The target is a polyketide cyclase/dehydrase from Pseudomonadota, and the sequence shown may be only one domain of it. The site poses a mixed chemical problem. One side is a helix whose exposed face offers greasy Ile124 and Leu128 beside polar or charged Glu120, Gln131 and Asp134. Facing it are loops rich in proline and methionine, including Met33, Pro34, Pro82 and Pro84, with acidic Asp80 among them. A binder must cover the greasy patches without leaving the polar groups poorly matched.

Target sequence: MEDVNVSVVRELNAPVDAVWDVVSDFGNVSWAMPGAKVDVIGEGPGMIRRLHMPDGGSVEEVLETRDATARSFSYTIPGDMPMPVSNFRAWVQLEPVGGNGTRVSWNASAKALPGSSGAEGQAIFEGLYGQLIDSLEAHLATV

The binder is a 65-residue minibinder that meets this site with two helices. In the first, Phe16 and Phe19 lie against the target helix. In the second, Phe48, Ile52, Leu55 and Trp56 face the loops, while Arg59 pairs with Asp80.

Starting binder sequence: MSEKERKKRRRIREAFERFLEVGEETKEAYFEAIENGEDVELVKYLAFQAWIEALWEYRRAILAD

Predicted complex (target, then binder):
């Protein structure tokens, strides 16, 4: 199976602590998925956000690490997911830029299932993470 | 490669191309909603649902027998 590696990096005009407060609240995804039904199971590392699909299925994302000092967190998806990959792991890193800005890095690694490719998997995550960070930017403009 | 295998590979490619197309349509709709002062949250919700549905179809094409 081919490797999938993606890193989407954006600089936002928002203070790093404001960005951190939004993205590190693992159980609250309203900034990214308004109207989605989400169940939250547990608290802190090992907690699950269960994202409900319109067809009645769900995707479970598991918080792996969260470090407020480093301003990073990571998560896995151990079950089925819309992307044709396995061994999925994501990690998010924030860095302050100047007095009022943040560099957001949204990264993932996975294995492309047979019939897909590393390049196709990379294109999928680049598109999805690009839109995810667009949503983050829009949300931060309203707070 | 058999005819069945060639048809499956074509279906996978076509589903991936459709996923890419829906992604571009999503960006256009989102950008236009912002520019025109439309209900951005509703547009985001509907566009994301369509994009995820296309992604599930791509996955199903890969896993089909």
């Amino acid at each position: 199976m081919e490797d999938v590696n993606v890193s989407v990096v954006r600089e936002l005009n928002a203070p790093v602590d404001a960005v951190w407060d939004v993205v590190s609240d693992f159980g609250n995804v309203s900034w990214a998925m308004p109207g989605a039904k989400v169940d939250v199971i547990g608290e802190g590392p090992g907690m699950i956000r269960r994202l409900h699909m319109p067809d009645g299925g769900s995707v479970e994302e598991v918080l792996e690490t969260r470090d407020a000092t480093a301003r990073s967190f990571s998560y896995t998806i151990p079950g089925d997911m819309p992307m044709p990959v396995s061994n999925f792991r994501a990690w998010v890193q924030l860095e302050p830029v100047g007095g009022n800005g943040t560099r957001v890095s949204w990264n993932a690694s996975a294995k492309a299932l047979p019939g897909s490719s590393g390049a196709e998997g990379q294109a999928i995550f680049e598109g999805l993470y690009g839109q995810l960070i667009d949503s983050l930017e829009a949300h931060l403009a309203t707070v | 490669m058999s005819e069945k295998e060639r048809k499956k590979r074509r279906r996978i490619r076509e589903a991936f191309e459709r996923f890419l197309e829906v992604g571009e349509e999503t960006k256009e709709a989102y950008f236009e909603a912002i520019e025109n002062g439309e209900d951005v949250e509703l547009v985001k919700y509907l566009a994301f649902q369509a994009w995820i549905e296309a992604l599930w179809e791509y996955r199903r094409a890969i896993l089909a027998d």

The structures here are computer predictions, and each outcome is a computed score of the predicted interface, not a laboratory measurement. Each variant is compared with the best design so far.

The first variant is Y58H, in the second helix. The modeled complex suggests that this swap tightens binding to the target. Tyr58 packs on the target's Pro84 and Ile124 and hydrogen-bonds to its Ser116 and Glu120; His58 keeps only the bond to Glu120. Elsewhere, the binder's Lys44 gains contacts with Pro34 and Ser135, while Arg59 loses its salt bridge with Asp80. Histidine can carry positive charge, which may suit Glu120, but the contacts alone do not clearly explain the gain. His58 is carried forward.

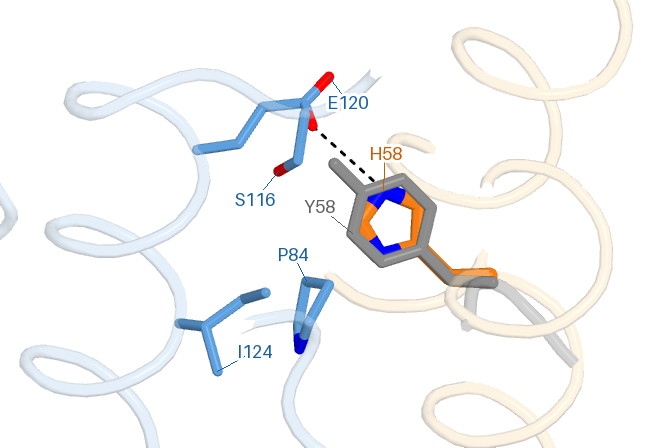
Y58H, with the old side chain in gray, the new one in orange and target residues Pro84, Ser116, Glu120 and Ile124 in blue. Throughout, dashed lines are the polar contacts of just the one model drawn; a bond that most other predictions lack is treated as absent in the text.

Y45W enlarges an aromatic residue near the target's Pro34 loop. If the binder takes on this swap, its engagement with the target will likely be impaired. Tyr45 only grazes Pro34, whereas Trp45 packs on Gly35 and Ala36. Arg59 also regains its salt bridge with Asp80, but Lys44 no longer packs on Pro34. More contact at position 45 does not bring a better prediction, and the listed contacts do not settle why. Tyr45 stays.

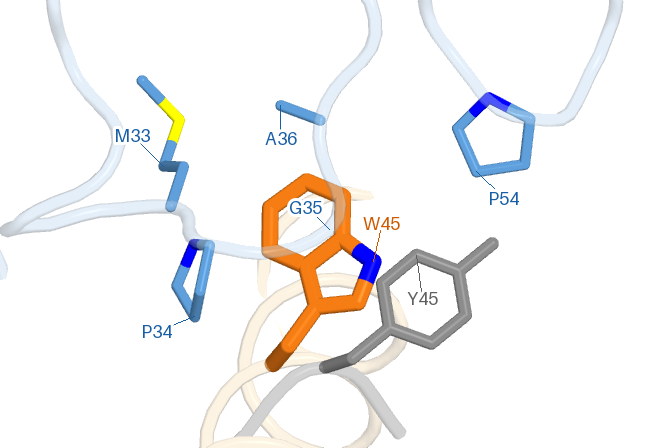
Y45W beside target residues Met33, Pro34, Gly35, Ala36 and Pro54.

I52W puts a much larger side chain in the middle of the second helix. The interaction made by this variant is predicted to lose a great deal of strength against the best design so far. Ile52 packs on the target's Met53; Trp52 keeps that contact and adds Val59 and Pro82. Gly23, in the other helix, loses its backbone hydrogen bond to Gln131. The bulk of tryptophan may cost more in fit than its extra contacts return. Ile52 stays.

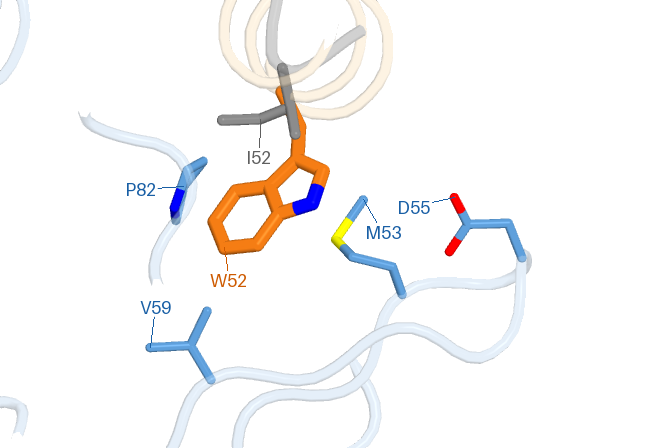
I52W beside target residues Met53, Asp55, Val59 and Pro82.

F19Y adds one hydroxyl to a first-helix aromatic ring. The modeled complex suggests that this swap greatly loosens binding to the target. Both Phe19 and Tyr19 pack on Ile124, so the local contact survives. Farther away, Gly23 loses its bond to Gln131 and Lys44 loses Pro34 and Ser135, although Arg59 regains its salt bridge. A likely reason is that the polar hydroxyl is unwelcome in a greasy contact. Phe19 stays.

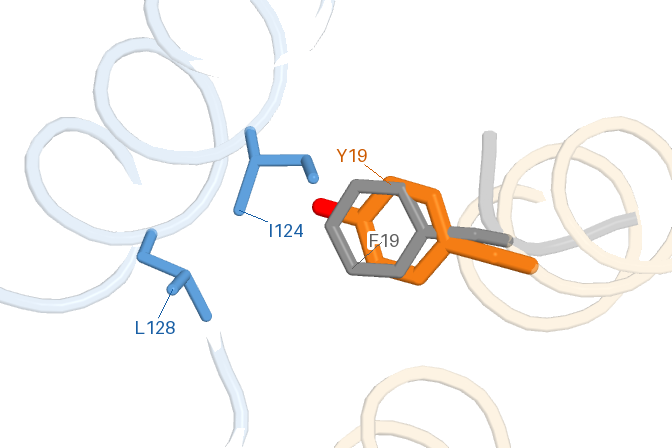
F19Y beside target residues Ile124 and Leu128.

I12G strips the side chain from a position near the start of the first helix. If the binder takes on this swap, its engagement with the target will likely be severely impaired. Ile12 makes only slight contact with the target's Gly115 and Glu120, and Gly12 makes none that lasts. That small loss seems too little to explain the size of the drop. Glycine also makes helices more flexible, so the damage may lie partly in the binder itself. Ile12 stays.

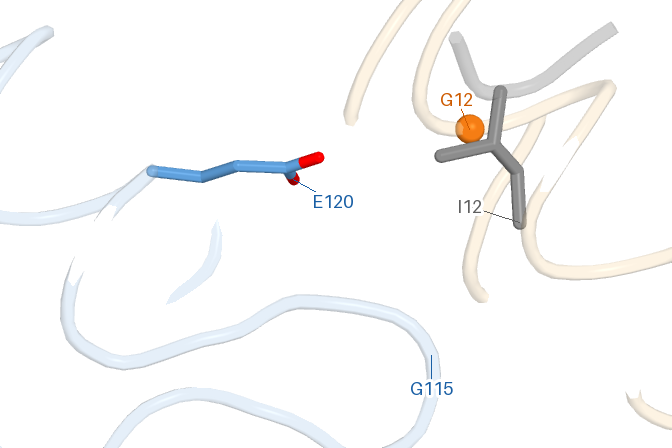
I12G beside target residues Gly115 and Glu120.

G23M places a long, greasy side chain on the first helix where there was none. The interaction made by this variant is predicted to gain strength over the best design so far. Gly23 offers only a backbone hydrogen bond to the target's Gln131. Met23 keeps that bond and packs on Gly127, Leu128 and Gln131, while Phe19 also reaches Leu128. Trp51 gives up Gly127 in exchange. The added greasy surface plausibly accounts for the gain. Met23 is carried forward with His58.

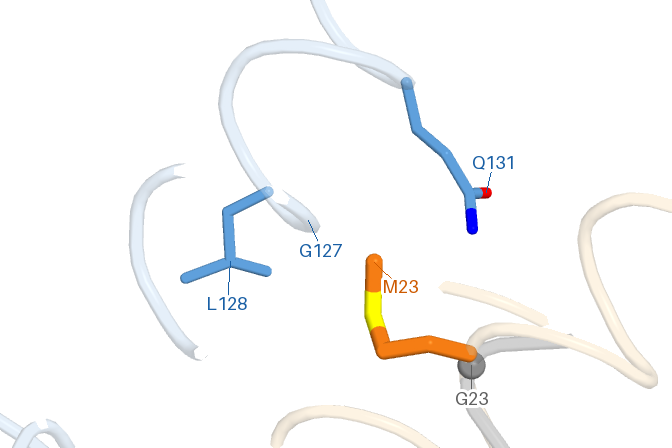
G23M beside target residues Gly127, Leu128 and Gln131.

Y30F removes a hydroxyl farther along the same helix. The modeled complex suggests that this swap does not appreciably change binding to the target. Tyr30 packs on Asp134; Phe30 packs on Asp134, Ser135 and Ala138. Against that, Met23 loses its backbone bond to Gln131, and Lys44 trades its hydrogen bond with Ser135 for one to the backbone of the target's Trp31. These gains and losses may roughly cancel. Tyr30 stays for now.

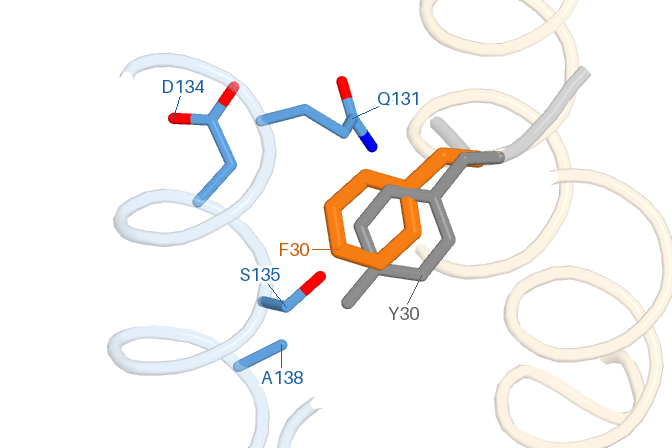
Y30F beside target residues Gln131, Asp134, Ser135 and Ala138.

I62V trims one carbon from a residue near the end of the second helix. If the binder takes on this swap, its engagement with the target will likely be preserved. Ile62 and Val62 pack on the same target residues, Pro84, Gly115 and Ser116. The two side chains are both greasy and close in size, which fits the level result. Ile62 stays for now.

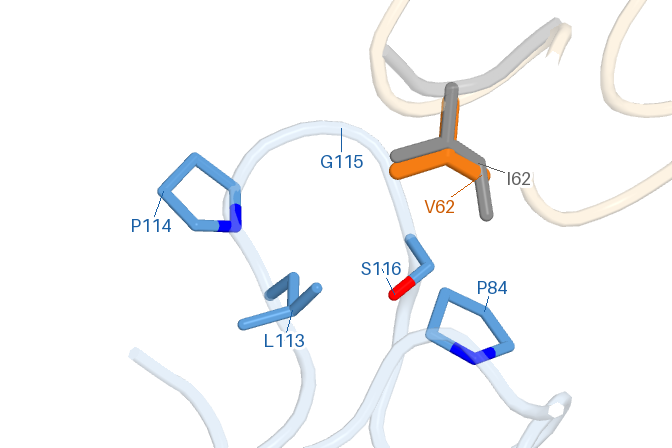
I62V beside target residues Pro84, Leu113, Pro114, Gly115 and Ser116.

I52F returns to position 52 with a ring smaller than tryptophan's. The interaction made by this variant is predicted to keep the strength of the best design so far. Ile52 packs on the target's Met53, Pro54 and Pro82; Phe52 exchanges Pro54 for Met33. An aromatic ring is therefore tolerated here, which suggests that the trouble with tryptophan was its size. Ile52 stays for now.

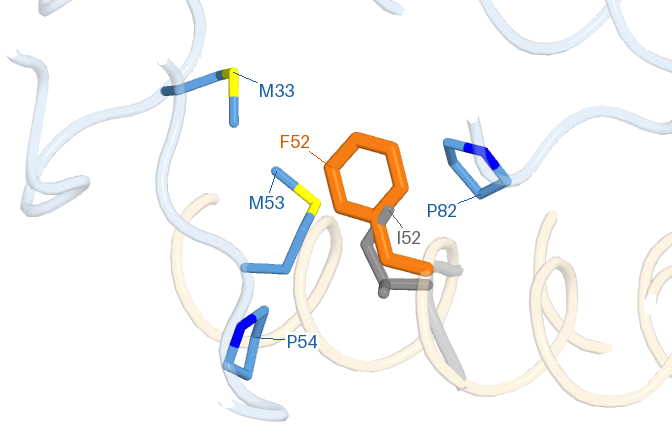
I52F beside target residues Met33, Met53, Pro54 and Pro82.

F16L/F19M/K44L/F48Q changes four contact residues together. The modeled complex suggests that this combination greatly loosens binding to the target. Leu16 keeps Glu120 but loses Ala123 and Ile124, and Met19 loses Leu128. Leu44 still packs on Pro34 but cannot hydrogen-bond to Ser135. Gln48 gains a bond to the backbone of Ala32 while giving up Met53 and Pro54. Lost aromatic packing is a reasonable suspect, but the four effects cannot be separated. None is kept.

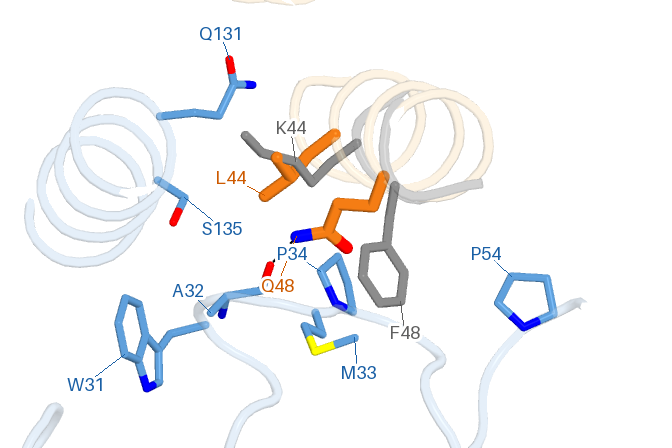
F48Q and K44L beside target residues Trp31, Ala32, Met33, Pro34, Pro54, Gln131 and Ser135.

F19L/Q49N/R59F/I62D also makes four swaps at once. If the binder takes them on, its engagement with the target will likely be severely impaired. The model cannot place this variant reliably, so there are no new contacts to interpret. What is at stake is clear from the old ones: Phe19 on Ile124 and Leu128, Gln49 on Pro54, Arg59 paired with Asp80, and Ile62 on Pro84, Gly115 and Ser116. R59F removes a positive charge and I62D adds a negative one, but no single swap can be blamed. None is kept.

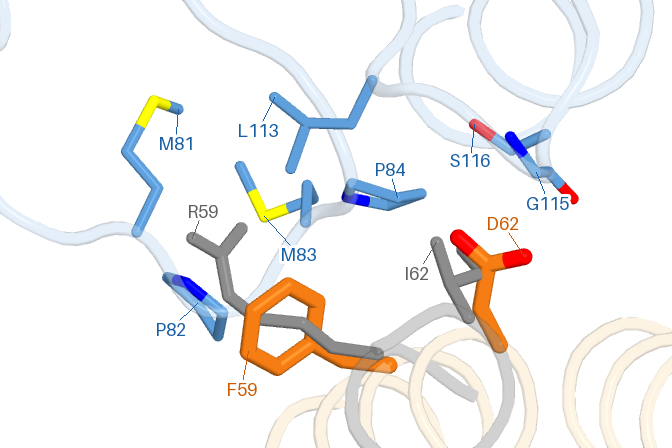
R59F and I62D beside target residues Met81, Pro82, Met83, Pro84, Leu113, Gly115 and Ser116.

R59P tests position 59 alone. The interaction made by this variant is predicted to lose a great deal of strength against the best design so far. Arg59 forms a salt bridge with the target's Asp80 and hydrogen bonds to the backbone of Met81 and Met83. With Pro59, the model again finds no dependable placement. Proline cannot supply the charge and tends to disrupt helices, so either effect may contribute. Arg59 stays.

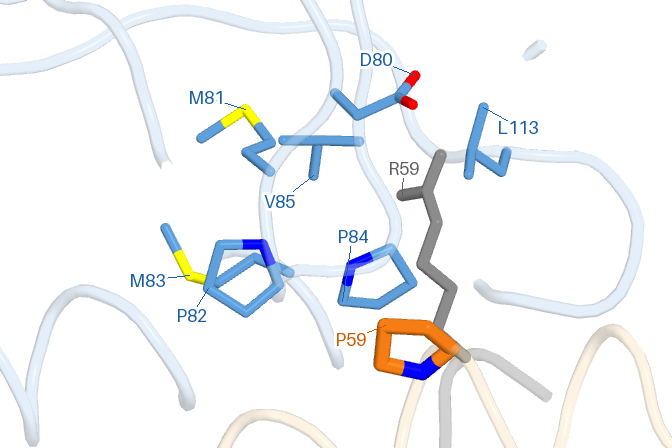
R59P beside target residues Asp80, Met81, Pro82, Met83, Pro84, Val85 and Leu113.

F16Y adds a hydroxyl to the other first-helix phenylalanine. The modeled complex suggests that this swap greatly loosens binding to the target. Phe16 packs on Glu120, Ala123 and Ile124; Tyr16 keeps the first and last but loses Ala123. As at position 19, the added polarity may be poorly suited to a largely greasy contact. Phe16 stays.

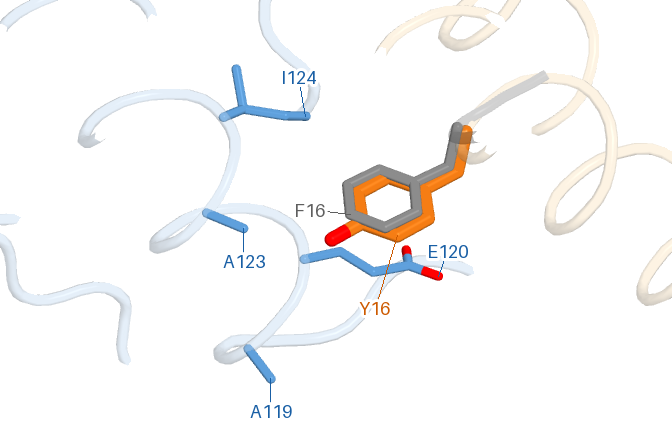
F16Y beside target residues Ala119, Glu120, Ala123 and Ile124.

E53L replaces a charged residue with a greasy one in the second helix. If the binder takes on this swap, its engagement with the target will likely be impaired. Neither Glu53 nor Leu53 holds a steady contact with the target. Lys27 gains packing on Gln131, and Lys44 shifts its hydrogen bond from Ser135 to the backbone of Trp31. These changes do not explain the decline. Glu53 stays.

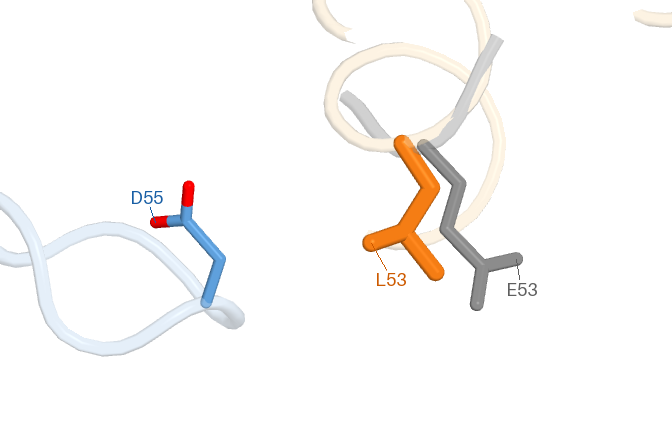
E53L beside target residue Asp55.

Y30F/F48W/I52F/I62V joins three swaps already seen alone with a new one, F48W. The interaction made by this variant is predicted to gain strength over the best design so far. Phe30, Phe52 and Val62 make the same contacts as in their single variants. Trp48 keeps Met33 and Pro54, exchanges Met53 for Ala36, and hydrogen-bonds to the backbone of Pro34. That larger, bonded ring may help, but F48W was never tried alone, so the credit belongs to the set. All four are carried forward.

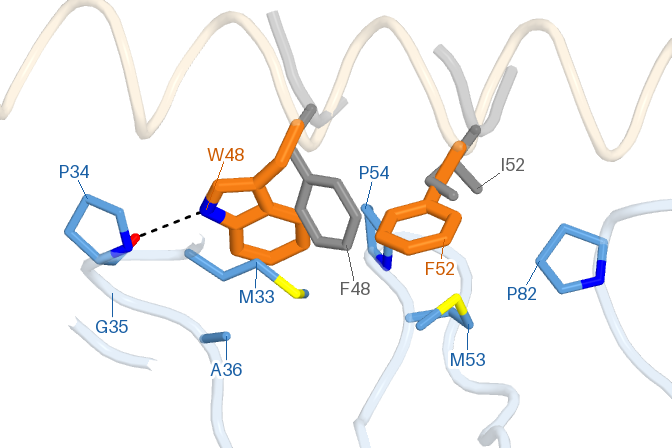
F48W and I52F beside target residues Met33, Pro34, Gly35, Ala36, Met53, Pro54 and Pro82.

K27A shortens a first-helix side chain. The modeled complex suggests that this swap does not appreciably change binding to the target. Lys27 packs on Gln131, which Ala27 only grazes, and Leu55 loses its contact with Ile124. The lysine contact therefore seems to contribute little. Lys27 stays.

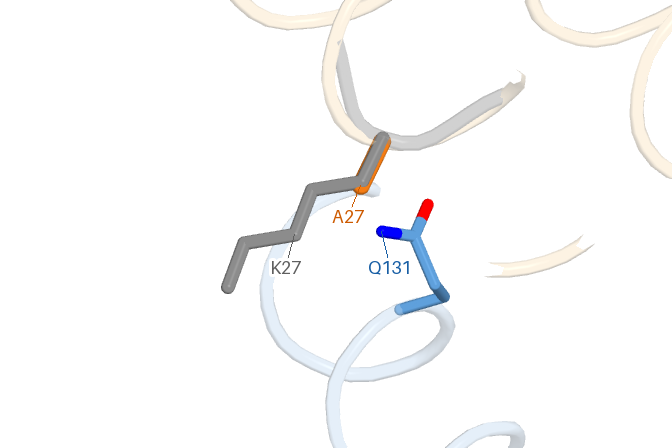
K27A beside target residue Gln131.

The best design overall is thus the one carrying Y58H, G23M, Y30F, F48W, I52F and I62V, and it is predicted to be far better than the start.

Final binder sequence: MSEKERKKRRRIREAFERFLEVMEETKEAFFEAIENGEDVELVKYLAWQAWFEALWEHRRAVLAD

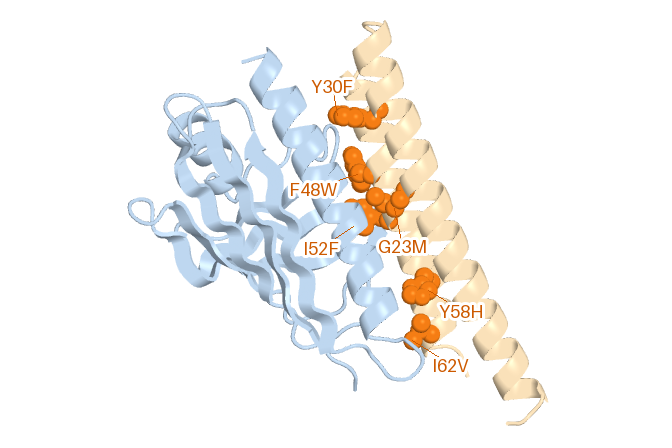
The whole final complex, with the target in pale blue, the binder in pale orange and the side chains that differ from the start as orange spheres.

The predictions favor a binder that meets the target helix with greasy side chains: phenylalanine at positions 16 and 19, where tyrosine costs dearly, and methionine at 23. Position 59 favors arginine, which answers Asp80, and proline there should be avoided. Against the loops, position 52 accepts isoleucine or phenylalanine but not tryptophan, and 62 accepts isoleucine or valine. Tryptophan at 48 looks promising, though it is supported only as part of a set. Histidine is favored over tyrosine at 58, and tyrosine over tryptophan at 45. Position 27 seems forgiving. Positions 12 and 53 touch the target little or not at all, yet glycine at the first and leucine at the second are both predicted to hurt, so a residue's contacts are not the whole of its value.